Q: What surface of the target does this binder cover?

A: The target is the molybdopterin synthase sulfur carrier subunit from candidate-phyla bacteria. The binder, an 80-residue helical miniprotein, covers exposed strand residues, an acidic loop, the edge of a helix and the C-terminal tail. Nothing here is measured: all structures and effects on binding are computed predictions.

Q: The target sequence is: MRVKVVFYGGLQRDVGVKEQGFQFAEDSLTVKEIGEKLIERYPALRSKMQSVVYAVGDEIVDGGHLVRDGDEIGLLPPVSGG

The starting binder is: QDEAEEHKKFVKKNKKKKKIKKKDIKKAIKIAKYFYEHSDGDDAEFIKDILEALEEEEKDGYLKDKSDIKALYLYLQAIQ

Modelled complex:
């Protein structure tokens, strides 16, 4: 499958790009599994990924959310909102 | 709390527009400033990046990247 990953906030600086396309051999993966693959590609993310908030499209999702071909995944730095 | 819901509605409406008016960019900046002033730590870094991008786009007179409005929307969802 092919997906687009968007890095928000300080994650953009950690990775060096605002967004990046990825092609995975799997037909689907959970957002948590994609996070693990992103750490392999961008080791600088390792310290932050335990606290990252995931989005698919316009919605915040949990780590078990299934990602499919053509999805846009957002990685948000941790927020401690009210 | 009612202000947060109003801000979320405004941002949700504008993330889908093909063209955003200068007045709506100014309103997005006002929203981002409000949350920046009430934030700290990692939370402040995210909202600050959004605010700076919107201010640059207001200076240029148009929205270069509609994803900055989407970023504000995601931030407002994440802080609930």
């Amino acid at each position: 499958m092919r997906v687009k990953v968007v890095f928000y906030g300080g994650l953009q600086r950690d990775v060096g790009v605002k967004e990046q396309g990825f092609q995975f051999a799997e037909d689907s993966l959970t957002v948590k599994e994609i996070g693990e693959k992103l750490i392999e590609r961008y080791p600088a993310l390792r310290s932050k990924m335990q606290s990252v908030v995931y989005a698919v499209g316009d919605e915040i999702v949990d780590g078990g959310h299934l990602v499919r071909d053509g999805d846009e995944i957002g990685l948000l730095p941790p927020v401690s909102g009210g | 709390q009612d202000e947060a819901e109003e801000h979320k509605k405004f941002v949700k409406k504008n993330k889908k527009k093909k063209k955003i008016k200068k007045k709506d960019i100014k309103k997005a900046i006002k929203i981002a400033k409000y949350f920046y002033e009430h934030s700290d730590g990692d939370d402040a870094e995210f909202i600050k990046d959004i605010l700076e991008a919107l201010e640059e786009e207001e200076k240029d007179g148009y929205l270069k990247d509609k994803s900055d409005i989407k970023a504000l929307y995601l931030y407002l969802q994440a802080i609930q």

Binder Glu45, in helix 3, forms a salt bridge with target Arg13. What happens to binding with Glu45→Asp?

A: Predicted binding stays level. The shorter Asp has no lasting target contact, suggesting the bridge contributes little. Only improvements enter the baseline, the best design so far, so this swap is dropped.

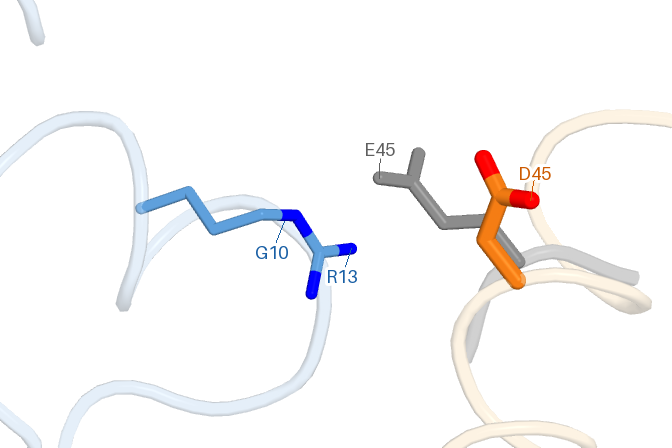
Glu45→Asp, with the old side chain gray, the new one orange, and target Gly10 and Arg13 blue. Dashes in these pictures mark polar contacts in a single prediction; only those that persist from model to model count as bonds in the text.

Q: Binder Lys15, in helix 1, touches target Asp58 and pairs with its charge. Does Lys15→Leu gain or lose affinity?

A: It gains predicted affinity and joins the baseline. Leu still rests against target Asp58, without the salt bridge. A nonpolar side chain may settle better here, though the contacts alone don't explain the gain.

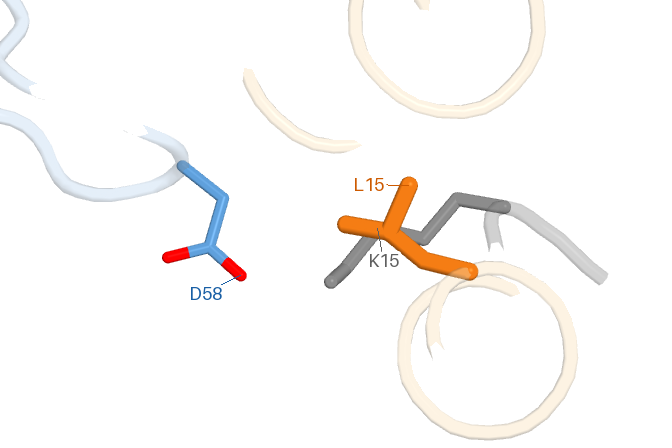
Lys15→Leu beside target Asp58.

Q: Binder Asp49, in helix 3, also bridges to target Arg13. Does Asp49→Asn make a weaker binder?

A: No, modelled binding is unchanged. Neutral Asn loses the bridge and only grazes target Gly9 and Gln12, so this charge pair also looks dispensable.

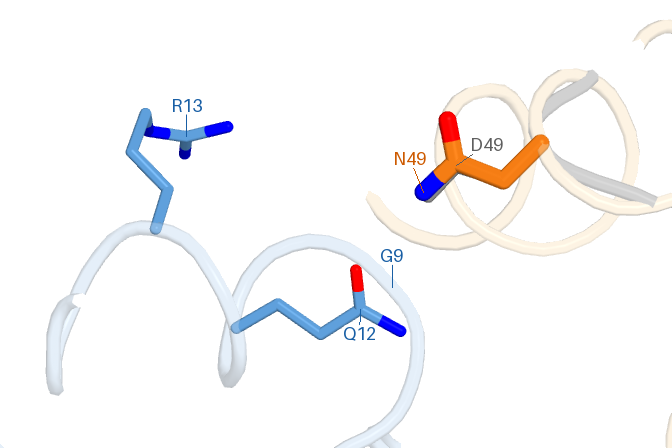
Asp49→Asn with target Gly9, Gln12 and Arg13.

Q: Binder Phe46, in helix 3, lies against target Tyr8, Gly9, Leu76 and Pro77. Any penalty from Phe46→Asn?

A: Yes, a predicted penalty. Asn touches target Pro78 instead, and the binder shifts. New contacts form, including binder Ile50 with target Pro77, but binder Leu15, Asp43 and Glu45 lose contacts. A small polar amide probably cannot replace the ring on this hydrophobic patch.

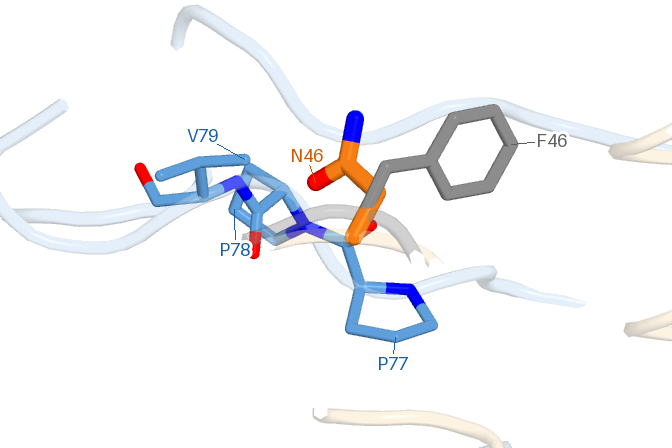
Phe46→Asn, with the old binder laid onto the new pose, near target Pro77, Pro78 and Val79.

Q: Binder Leu74, in helix 4, nestles among target Tyr8, Ala55, Asp58, Glu59 and Leu76. What would you expect from Leu74→Gly?

A: Expect much weaker binding. The binder can no longer be placed reliably on the target. Gly probably empties a central hydrophobic contact and may loosen the helix.

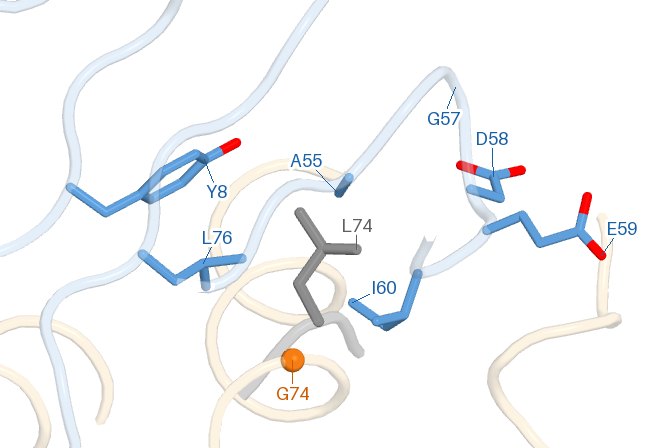
Leu74→Gly amid target Tyr8, Ala55, Asp58, Glu59 and Leu76.

Q: Binder Lys70, in helix 4, touches target Gly57 and Asp58 and bridges to target Glu72. Where does Lys70→His land relative to the baseline?

A: On par, as modelled. His stays against target Asp58 and hydrogen-bonds to the target's Gly57 backbone, perhaps offsetting the lost bridge. Binder Leu15 also loses its target contact.

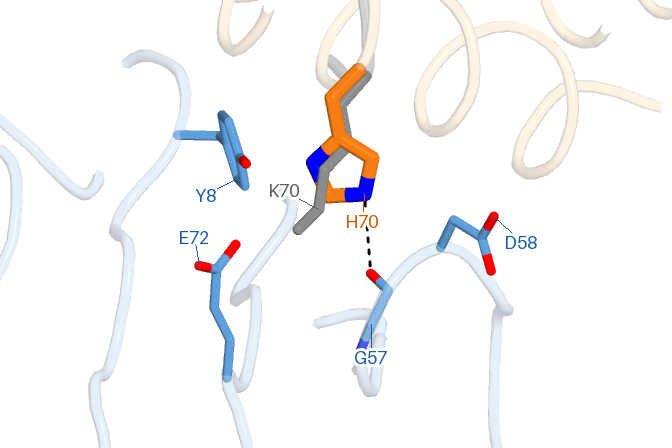
Lys70→His with target Gly57, Asp58 and Glu72.

Q: The binder's terminal Gln80 only brushes target Gly81. What happens with Gln80→Leu?

A: Predicted binding holds level. Binder Ala78 now meets target Val79, but Leu finds no stable partner, so its hydrophobic surface probably goes unused.

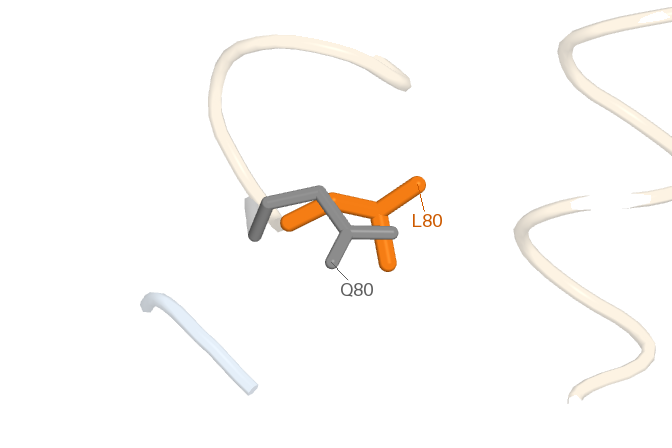
Gln80→Leu, with no target residue near enough to draw.

Q: Back to binder Leu74, seated among target Tyr8, Ala55 and Leu76. Tell me whether Leu74→Trp gains or loses affinity.

A: It loses a great deal of predicted affinity, and no trustworthy arrangement of the complex emerges. Trp is probably too bulky. Together with the Gly round, this suggests a site that needs the size of Leu as well as its hydrophobicity.

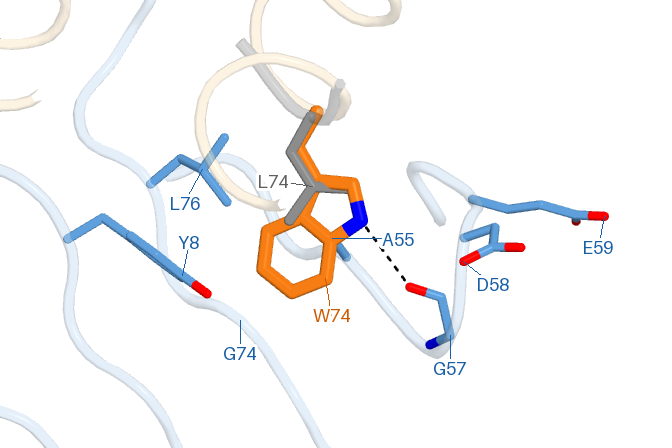
Leu74→Trp amid target Tyr8, Ala55, Asp58 and Leu76.

Q: Binder Glu45 leans on target Arg13 and pairs with its charge. Does Glu45→Val weaken binding?

A: No, computed binding is unchanged. Val touches target Gly9 instead, again suggesting that the bridge is optional.

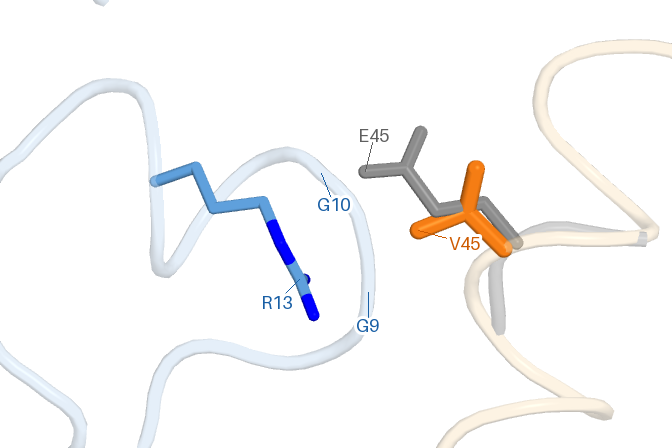
Glu45→Val with target Gly9, Gly10 and Arg13.

Q: Binder Asp65, in a loop, bridges to target Lys18 in the starting design but has no lasting contact in the baseline. Any penalty from Asp65→Asn?

A: None is predicted, and no bonus either. Binder Ala78 picks up target Val79, while Asn stays unengaged, so this charge seems to matter little.

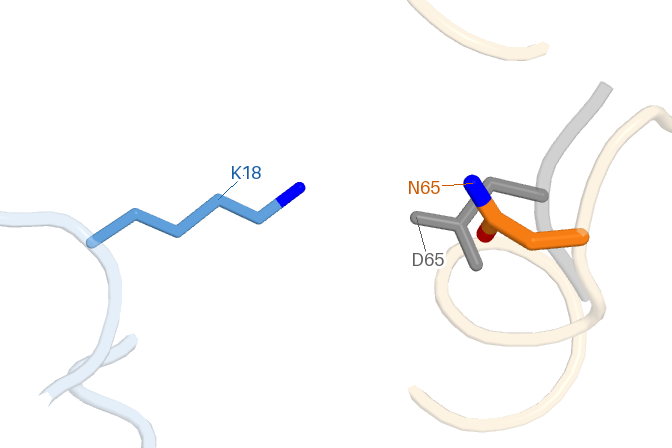
Asp65→Asn near target Lys18.

Q: Binder Asp43, in helix 3, touches target Val79 and hydrogen-bonds to the backbone and side chain of target Ser80. What would you expect from Asp43→Glu?

A: Expect stronger binding; the swap joins Leu15 in the baseline. Glu keeps the same contacts, and binder Lys70 gains a salt bridge to target Asp58. The extra reach may let the binder hold the tail while sitting better against the acidic loop.

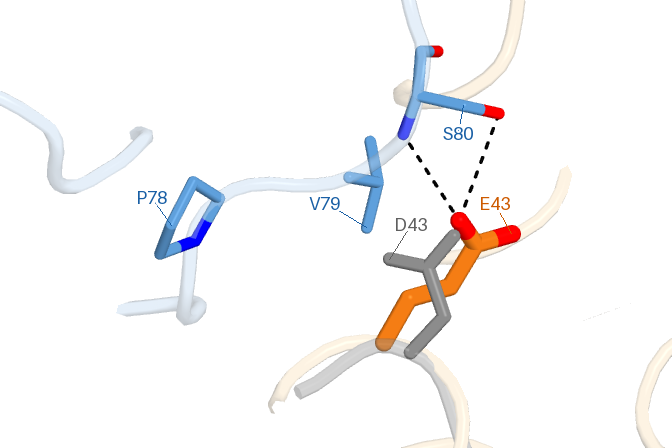
Asp43→Glu with target Pro78, Val79 and Ser80.

Q: Binder Lys70 now lies against target Gly57 and Asp58, hydrogen-bonds to the former's backbone, and bridges to target Asp58 and Glu72. Where does Lys70→Arg land?

A: Level with the baseline in the predictions. Arg retains only the bridge to target Asp58, so the fuller Lys network appears unnecessary.

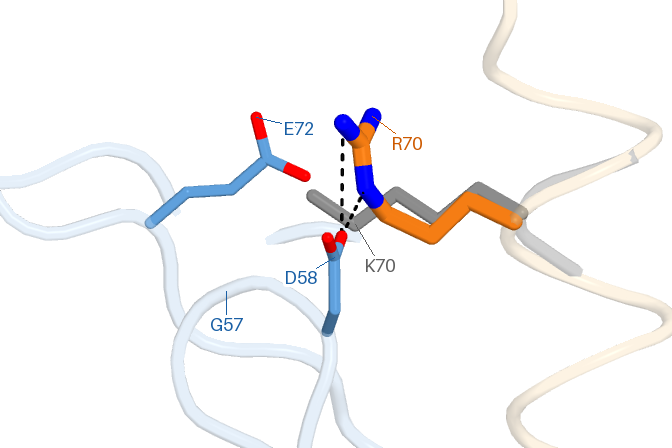
Lys70→Arg with target Gly57, Asp58 and Glu72.

Q: Binder Tyr75, in helix 4, rests on target Val79. What happens to binding with Tyr75→His?

A: It is predicted to deteriorate. His merely skims target Leu76 and Val79, while binder Lys70 and Leu74 lose packing against target Gly57 and Glu59, respectively. The smaller, more polar ring probably covers the tail's valine less well.

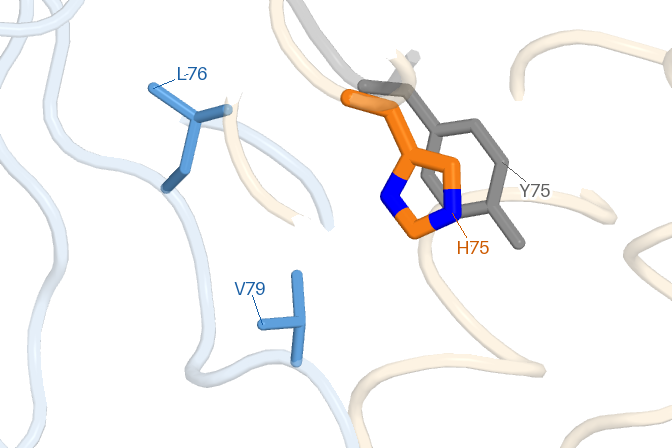
Tyr75→His beside target Leu76 and Val79.

Q: Binder His38, in helix 2, has no consistent target contact. Does His38→Arg gain or lose affinity?

A: It gains computed affinity and enters the baseline. Arg itself only brushes target Gly82. However, binder Phe35 now meets target Gly81, binder Glu43 hydrogen-bonds to that glycine's backbone, and binder Ala78 reaches target Ile60, though binder Lys70 packs less against target Gly57. The benefit may be indirect, through a better-seated tail.

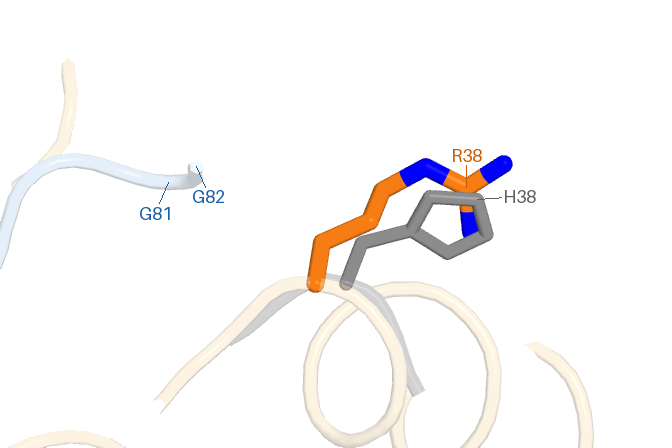
His38→Arg near target Gly81 and Gly82.

Q: In this baseline, binder Lys70 still bonds to the target's Gly57 backbone and bridges to its Asp58 and Glu72. Does Lys70→Arg weaken binding now?

A: No, predicted binding is again unchanged. Only the bridge to target Asp58 remains. As with His, the position appears tolerant.

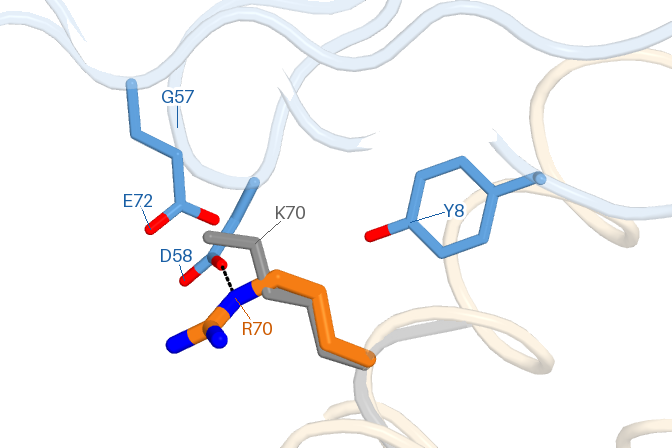
Lys70→Arg with target Tyr8, Gly57, Asp58 and Glu72.

Q: Binder Ile79, in helix 4, lies along target Val79, Ser80 and Gly81. Any penalty from Ile79→Val?

A: Yes, a modelled penalty. The new side chain packs only against target Val79, and binder Phe35 loses target Gly81. A backbone hydrogen bond to target Gly82 appears, and binder Ala78 meets target Val79, but these apparently cannot replace the coverage from Ile's extra carbon.

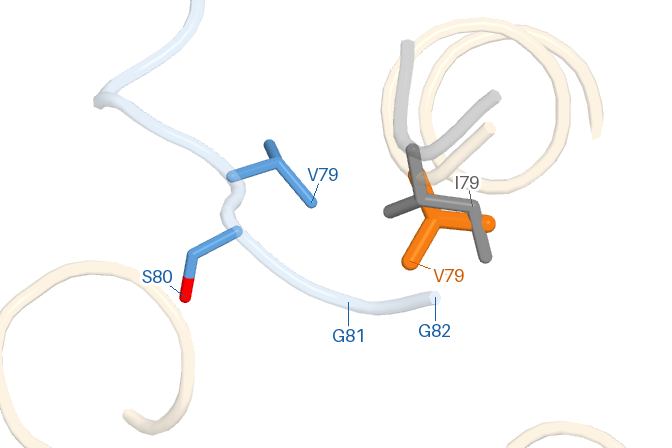
Ile79→Val along target Val79, Ser80, Gly81 and Gly82.

Q: Binder Tyr73, in helix 4, sits against target Asp58. What would you expect from Tyr73→His?

A: Expect roughly unchanged binding. His keeps that contact and hydrogen-bonds to the target's Asp58 backbone, while binder Gln77 loses its bond there. Binder Leu74 loses target Ile60 and Leu76, and binder Ala78 gains target Val79. The changes may cancel out.

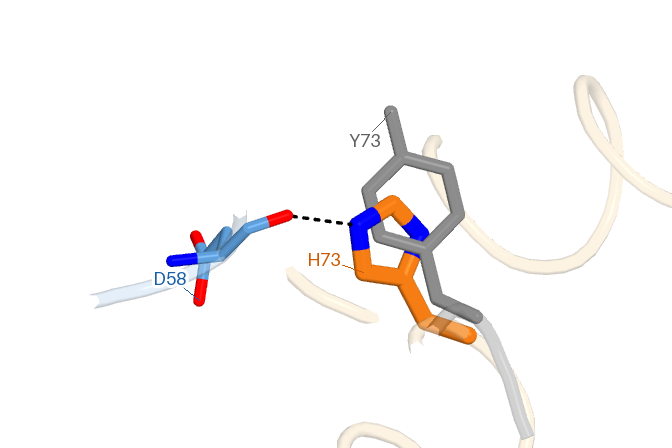
Tyr73→His beside target Asp58.

Q: Binder Ser39, in a loop, has no regular partner on the target. Where does Ser39→Val land?

A: On par in predicted binding. Val reaches target Gly81 and binder Glu43 settles against target Ser80, but these additions seem too small to matter.

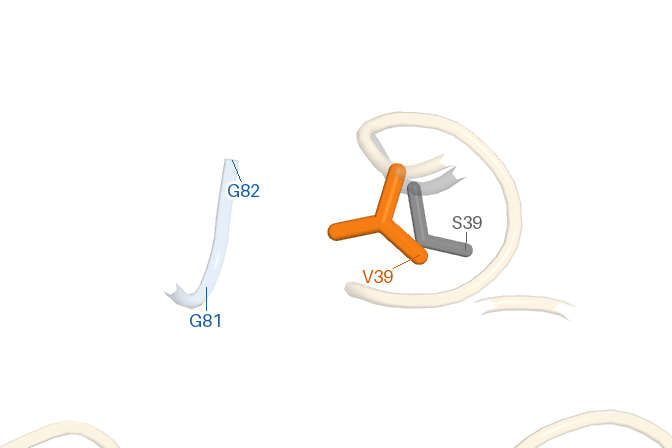
Ser39→Val near target Gly81 and Gly82.

Q: Binder Glu45 now touches target Gly10 and Arg13, keeping its salt bridge. What happens with Glu45→Asp on this baseline?

A: Binding is predicted to stay level. Asp scarcely reaches target Arg13, consistent with the earlier rounds at this position.

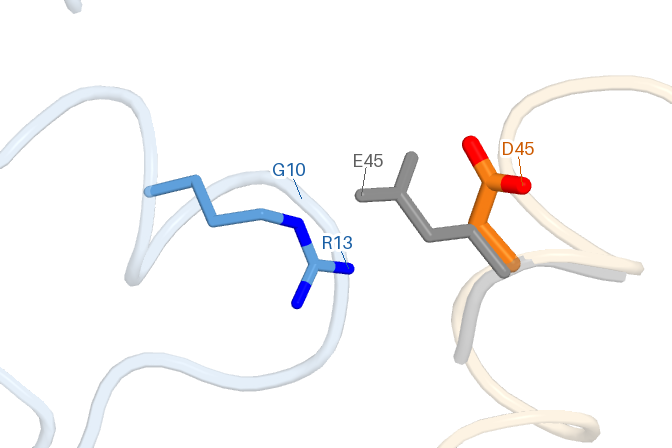
Glu45→Asp with target Gly10 and Arg13.

Q: Which design comes out best overall?

A: The one carrying Lys15→Leu + Asp43→Glu + His38→Arg. It is predicted to bind far better than the start, with a confidently modelled interface.

Its sequence is: QDEAEEHKKFVKKNLKKKKIKKKDIKKAIKIAKYFYERSDGDEAEFIKDILEALEEEEKDGYLKDKSDIKALYLYLQAIQ

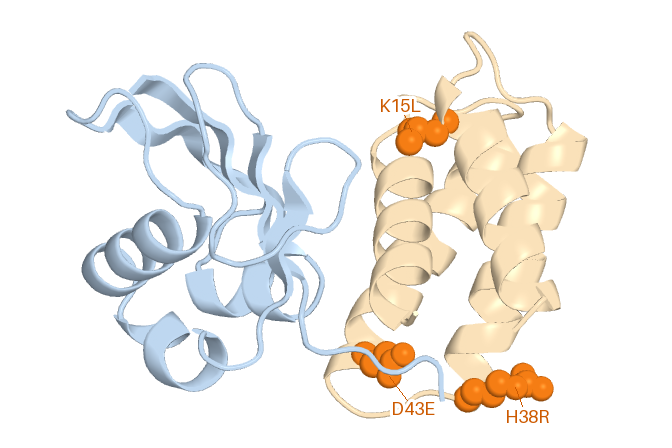
The final complex, with the target pale blue, the binder pale orange and the side chains that differ from the start as orange spheres.

Q: So what does this target want from a binder?

A: The predictions favor a well-fitted hydrophobic center, with binder Leu74 and the aromatic Phe46 over target Tyr8 and Leu76. They also favor a close hold on the target's tail: binder Tyr75 and Ile79 cover its Val79, binder Glu43 hydrogen-bonds to its Ser80 and Gly81, and binder Arg38 sits near its tip. At binder position 15, Leu is preferred to Lys despite the lost salt bridge.

Charge pairs from binder positions 45, 49 and 70 look individually negotiable, and the swaps at 39, 65, 73 and 80 make little predicted difference. What the predictions disfavor is disturbing the binder's nonpolar packing: a small polar residue at 46, a smaller ring at 75, a shorter side chain at 79 and, above all, removing or greatly enlarging the side chain at 74.